Designing a minibinder against the IS66 accessory protein TnpB

A tryptophan sits midway along a beta strand of TnpB, an IS66 family insertion sequence accessory protein from Pseudomonadota. Its broad ring offers a surface for side chains to rest on, and the design described here, a 67-residue minibinder, lay directly against it.

Target sequence: MMRPSNDLPAVYLCRDVVDFRKGINGLAIVVEEALLQDPFSEQLFVFCNRRRDKVKILYWERSGFCMWQKRLEKARFKWPRKVDSEVITLTGQQLNWLLDGYDVMRFRPHERLHFSSVL

Starting binder: GLADARVEFELERRSAEDGSTTSLVFSIPLSRATEDTLREMFEHARREFEENLGEPVERARIRLFVA

Structure prediction before any mutation:
Amino acid sequence: MMRPSNDLPAVYLCRDVVDFRKGINGLAIVVEEALLQDPFSEQLFVFCNRRRDKVKILYWERSGFCMWQKRLEKARFKWPRKVDSEVITLTGQQLNWLLDGYDVMRFRPHERLHFSSVL
Amino acid sequence: GLADARVEFELERRSAEDGSTTSLVFSIPLSRATEDTLREMFEHARREFEENLGEPVERARIRLFVA
């Protein structure tokens, strides 16, 4: 799946779902105006749509924006919605768990993990 | 206008395991779209995509957007 750079210590997740008709430039505006972050910082910014069947990850790299997308066919992402902050900071490991369909708010960075089949 | 125009590469692969679709999109302003820049970005995008998925790209598209 997505692998964060060793030089990027954190991943920023937008708690609120976003209308993906915005495109790359629209998401960059969300980073700047809603998340109050620098879209050119080379950090990862993670978004989910209302149906929670698509995730988009926006980042700047070299000469342009890059956007990873993943669409689930039969399942939905377990998006963290019961959090007071509009921006949630994840490690790269937590992002990979989220992309694999786990609920990252139930996993702490220092806890051992139990996995079971959940699809 | 052309001052806002962009070139986008979209790389895509559908997972045979669960039917999910993964895509990677690169976007740069048209003013930065030289032959060397486009080649470098496409090679980087393909490498990143294939390294993250462990599978080759299934579909690639290039589009010009005029705002």

The binder's second strand paired with that target strand, its Thr21, Ser23, Val25 and Ser27 making backbone hydrogen bonds to target Arg71, Gln69, Met67 and Phe65, respectively. Binder Thr22 and Leu24 leaned on the tryptophan, Trp68, as did Phe49 from the binder's helix, which also passed target Glu61. All structures and outcomes here came from computation, and none from experiment. Each mutant was compared with the reference, the best design up to that point.

The first mutant, F49A in the helix, left predicted binding about the same. Alanine lost the phenylalanine's contact with target Trp68, while binder Thr22 picked up target Lys70. The contact between the two rings appeared dispensable, and the starting design remained the reference.

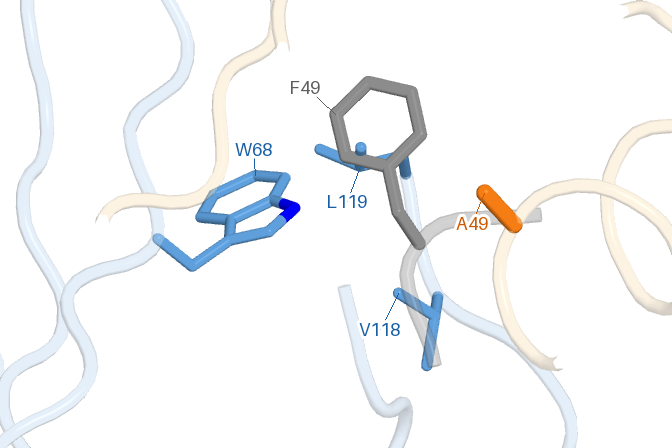
F49A beside target Trp68, Val118 and Leu119, with the old side chain in gray, the new one in orange and target residues in blue. These views use one predicted model apiece and draw its polar contacts as dashes; the text counts only contacts that most of the models share.

Combining S23H in the second strand with E48H in the helix gave a poorer predicted binder. Binder Ser23 had paired with target Gln69, and binder Glu48 had lain near the like charge of target Glu61. The mutant could not be placed reliably on the target, so contacts could not explain the loss.

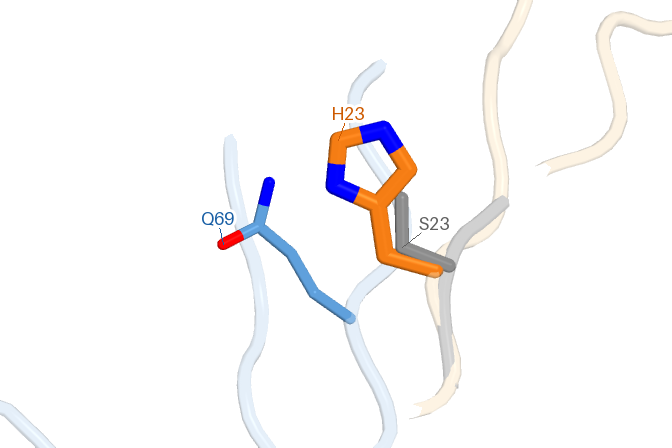
S23H beside target Gln69.

With S20L, in the second strand, predicted binding was weaker. The serine had rested against target Leu72. A leucine might seem a natural partner for that hydrophobic neighbour, but the modelled complex was too uncertain to show why it fared worse.

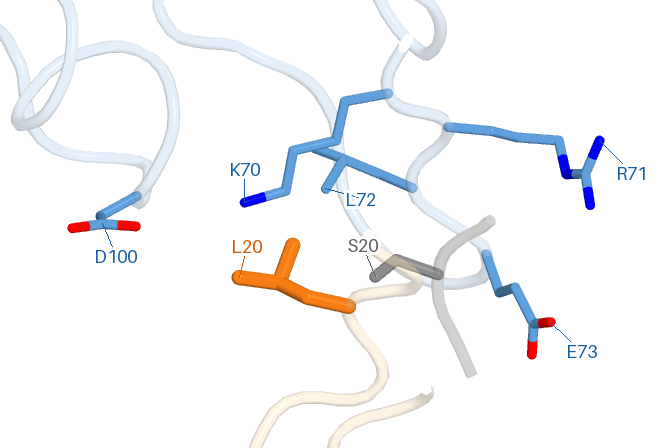
S20L with target Lys70, Arg71, Leu72 and Glu73.

V25T in the second strand, together with A45K in the helix, made a far better predicted binder. Threonine kept the backbone bond to target Met67, though in this model it lost valine's packing against target Ile24 and Met67. Where alanine had made no lasting contact, lysine formed a salt bridge with target Glu61, which gave up its hydrogen bond to binder His44. Pairing opposite charges was a plausible source of the gain, but the swaps arrived together. Both were carried forward in the new reference.

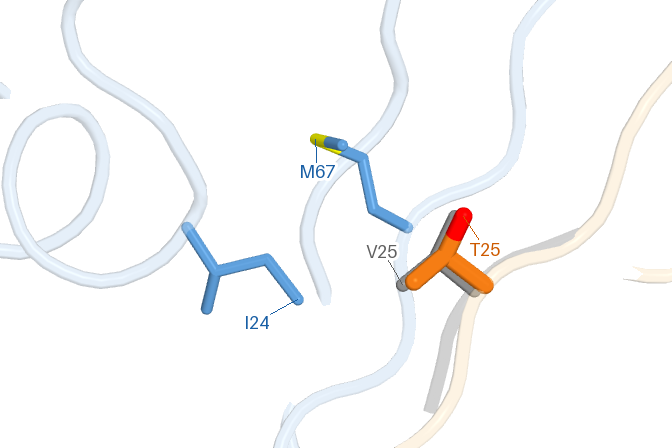
V25T beside target Ile24 and Met67.

The helix swaps F49V and L53F made predicted binding far weaker. Neither position had a steady target contact in the reference, and both new side chains met target Met2. Meanwhile the salt bridge from binder Arg14 to target Glu73 disappeared, suggesting that reshaping the helix disturbed other parts of the interface.

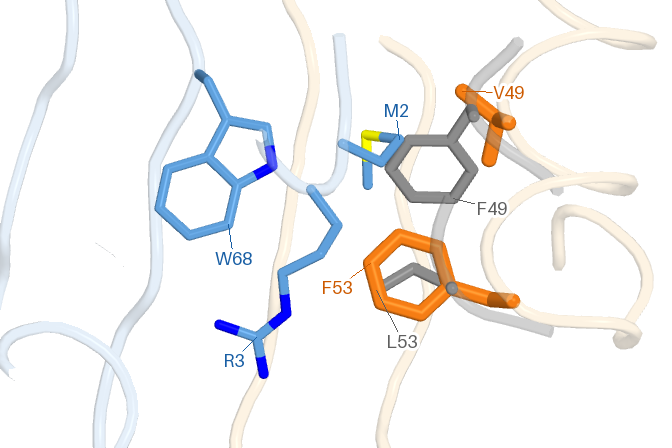
F49V and L53F with target Met2, Arg3 and Trp68.

After L24F in the second strand, predicted binding was essentially unchanged. The larger ring traded leucine's contact with target Trp68 for target Met2 and Cys66, and binder Arg6 and Phe26 gained contacts too. This looked like an even exchange, and the swap was not kept.

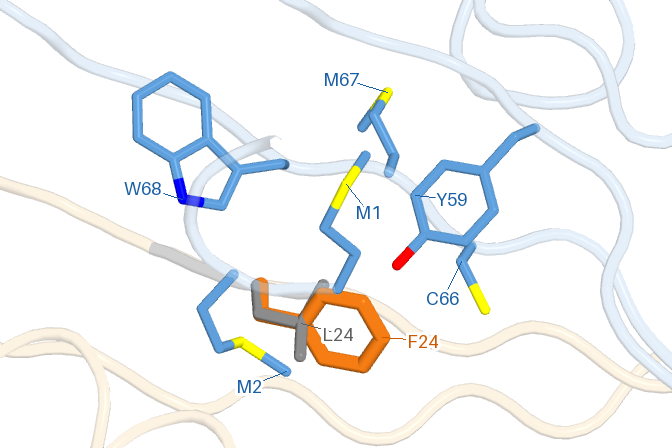
L24F among target Met2, Tyr59, Cys66 and Trp68.

A mutant carrying E48F and L53F in the helix was a far poorer predicted binder. Binder position 48 left target Met1 and Glu61 for target Arg3, while binder Phe53 reached target Met1 and Trp68. Removing a like-charge pairing and adding packing both sound helpful, so the contacts did not explain the drop. L53F had now featured in two large losses, though never alone.

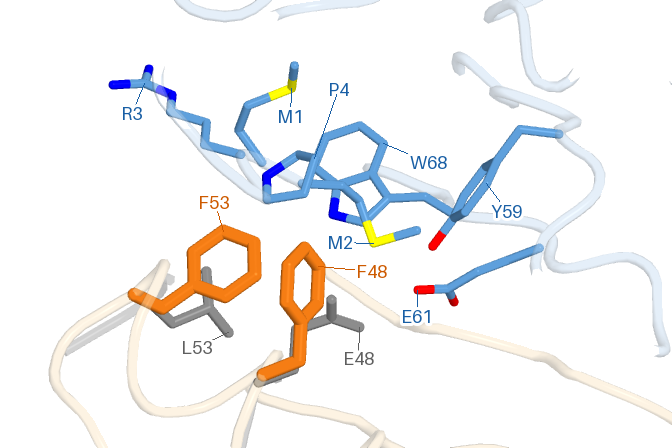
E48F and L53F with target Met1, Arg3, Glu61 and Trp68.

T21E, in the second strand, made no real difference to predicted binding. The backbone bond to target Arg71 persisted, and threonine's additional hydrogen bond to it became a salt bridge. Charge pairs may gain little where water competes for both partners, which could apply here. The reference kept its threonine.

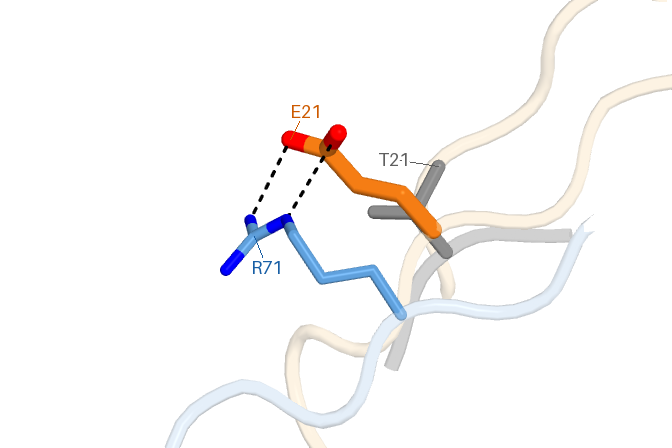
T21E beside target Arg71.

Predicted binding also held level with R14Q in the first strand and S23H in the second. Glutamine only grazed target Glu73, where arginine had made a salt bridge, while histidine kept the backbone bond to target Gln69 and settled against that residue. Either both changes mattered little or they cancelled, and neither was retained.

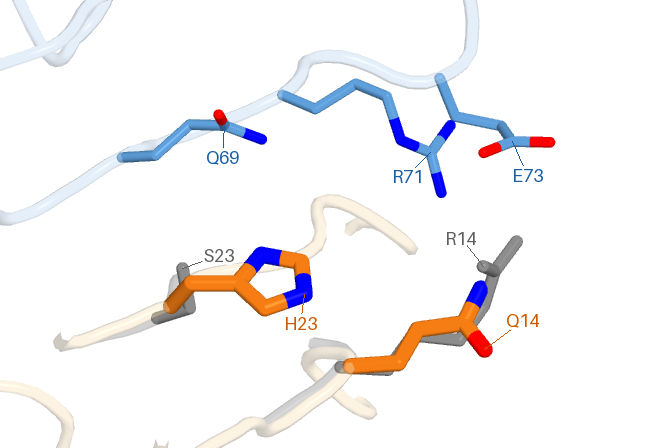
R14Q and S23H with target Gln69, Arg71 and Glu73.

Putting F49I and N52W into the helix produced a far poorer predicted binder. Binder position 49 still had no steady partner. Binder Asn52 had merely brushed target Met2 and Arg3, whereas tryptophan spread across both and reached target Pro4, Trp68 and Leu99. The wider contact did not account for the loss, though the bulky ring may have crowded the site, or isoleucine may have unsettled the binder's own fold.

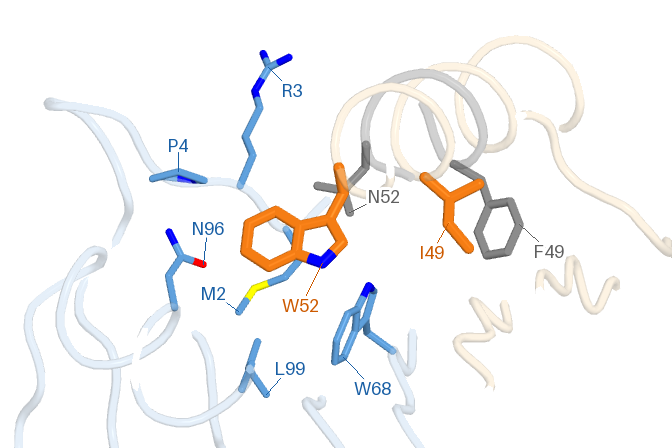
F49I and N52W with target Met2, Arg3, Pro4, Trp68 and Leu99.

When T22S in the second strand was paired with K45A in the helix, predicted binding was weaker. Serine, lacking threonine's methyl group, only skimmed target Trp68. Alanine gave up the salt bridge to target Glu61, and although binder His44 regained its hydrogen bond there, binder Arg14 lost its bridge to target Glu73. Either swap could have been responsible.

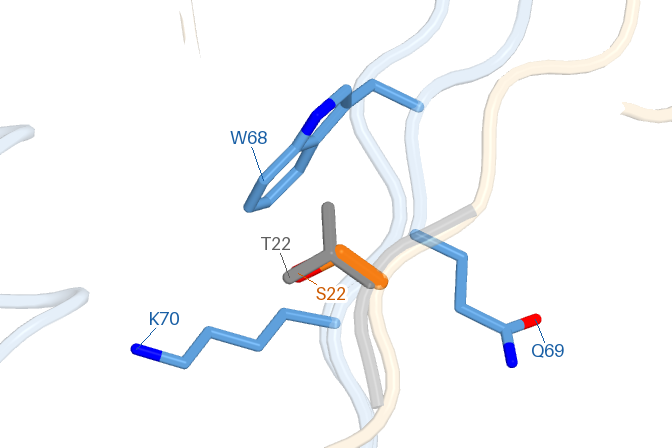
T22S beside target Trp68, Gln69 and Lys70.

K45E on its own gave a poorer predicted binder. The helix now presented a negative charge to target Glu61, replacing a salt bridge with likely repulsion. Because nothing else was swapped, this was the most direct evidence that the charge at binder position 45 mattered.

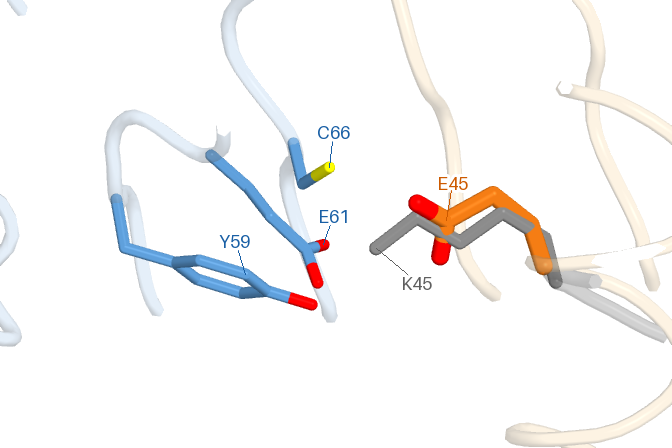
K45E with target Tyr59, Glu61 and Cys66.

The second-strand mutant S27L was about as good a predicted binder as the reference. Serine had made only glancing contact with target Gly64 and Phe65, while leucine lay against target Ile24 and made a backbone bond to target Phe65. These additions brought no evident benefit, and serine stayed.

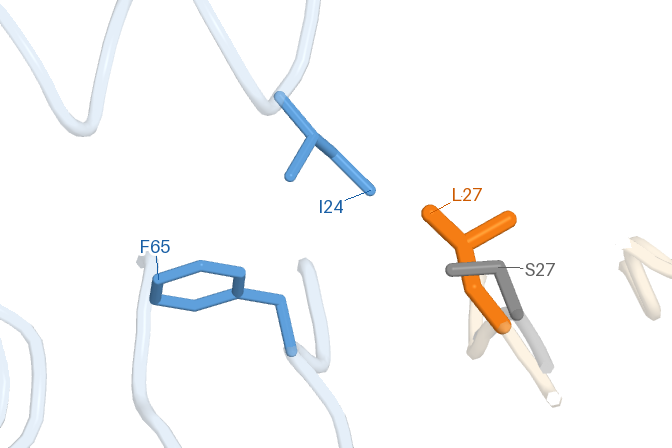
S27L beside target Ile24 and Phe65.

With T25K in the second strand and K45G in the helix, predicted binding was far weaker. The new lysine kept the backbone pairing and lay against target Ile24 and Met67, hydrophobic company that may suit a charge poorly. Glycine, which tends to destabilize helices, removed the salt bridge to target Glu61. A new bridge from binder Glu40 to target Arg62 evidently did not compensate.

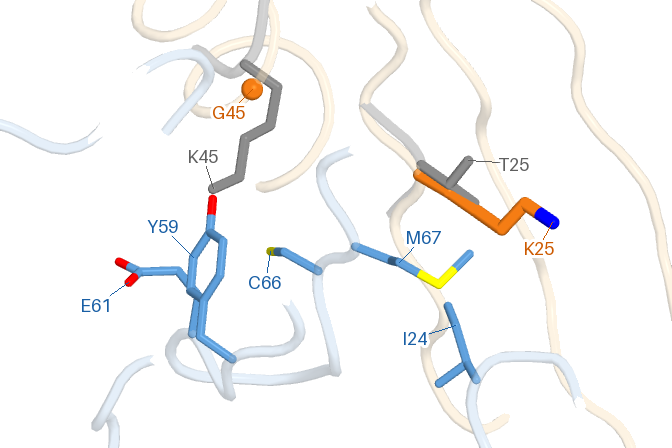
T25K and K45G with target Ile24, Glu61 and Met67.

L24F in the second strand plus E48K in the helix left predicted binding much as it was. This time phenylalanine kept target Trp68 and added target Tyr59 and Cys66. Lysine removed the like charge near target Glu61, but rested on target Met2 and formed no salt bridge, perhaps explaining why reversing the charge achieved little. Neither swap was adopted.

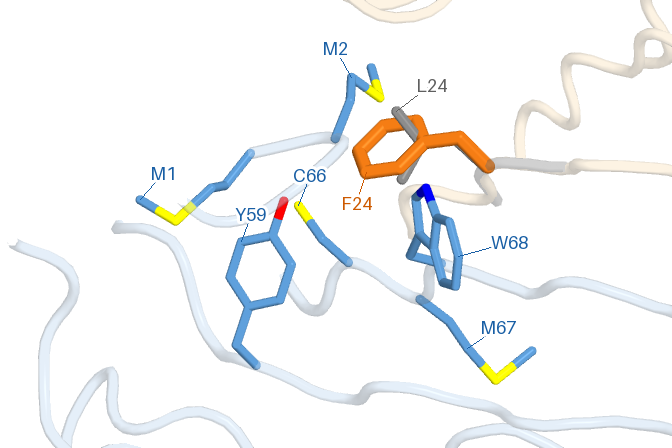
L24F among target Met2, Tyr59, Cys66 and Trp68.

T22Y, in the second strand, yielded a better predicted binder. Threonine had touched target Trp68, and tyrosine covered both that residue and target Lys70, while binder Ser20 shifted from target Leu72 to Lys70. Residues two apart on a strand share a face, so the aromatic ring probably suited the surface formed by the tryptophan and the lysine's hydrocarbon stem. This mutant became the reference.

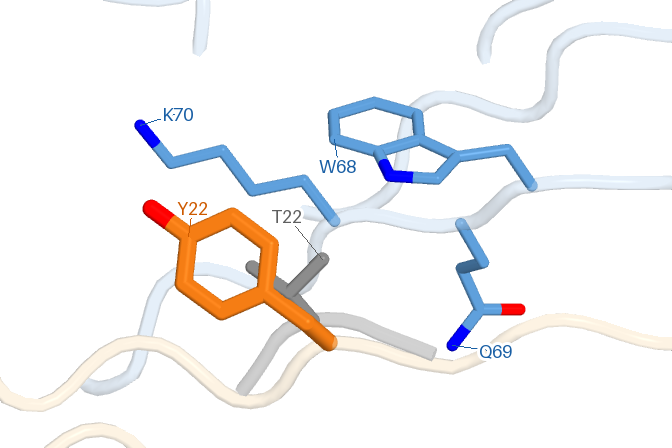
T22Y beside target Trp68, Gln69 and Lys70.

The best design overall thus carried T22Y, V25T and A45K. Its predicted binding was far stronger than the starting design's, and its interface was modelled with confidence. In that model, binder Thr25 nestled against target Ile24 and Met67, as valine once had.

Final binder: GLADARVEFELERRSAEDGSTYSLTFSIPLSRATEDTLREMFEHKRREFEENLGEPVERARIRLFVA

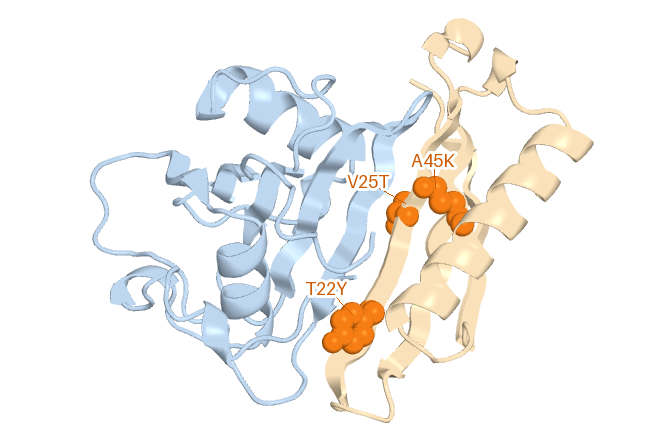
The final complex, with the target in pale blue, the binder in pale orange and the T22Y, V25T and A45K side chains as orange spheres.

For this target, the predictions favored a binder strand whose positions 21, 23, 25 and 27 paired through the backbone with the target stretch from Phe65 to Arg71. On that frame they favored tyrosine at binder position 22, spanning target Trp68 and Lys70, and a positive side chain at binder position 45, facing target Glu61. Leucine and phenylalanine served about equally at binder position 24, and a compact threonine fitted at 25, though its own contribution was never isolated. The changes to avoid were a negative charge at binder position 45, leucine at 20, and combinations that removed the binder's Lys45 or put large aromatics at its helix positions 48, 52 or 53. Those aromatics added contacts near the target's N terminus, yet every mutant carrying them was a far poorer predicted binder.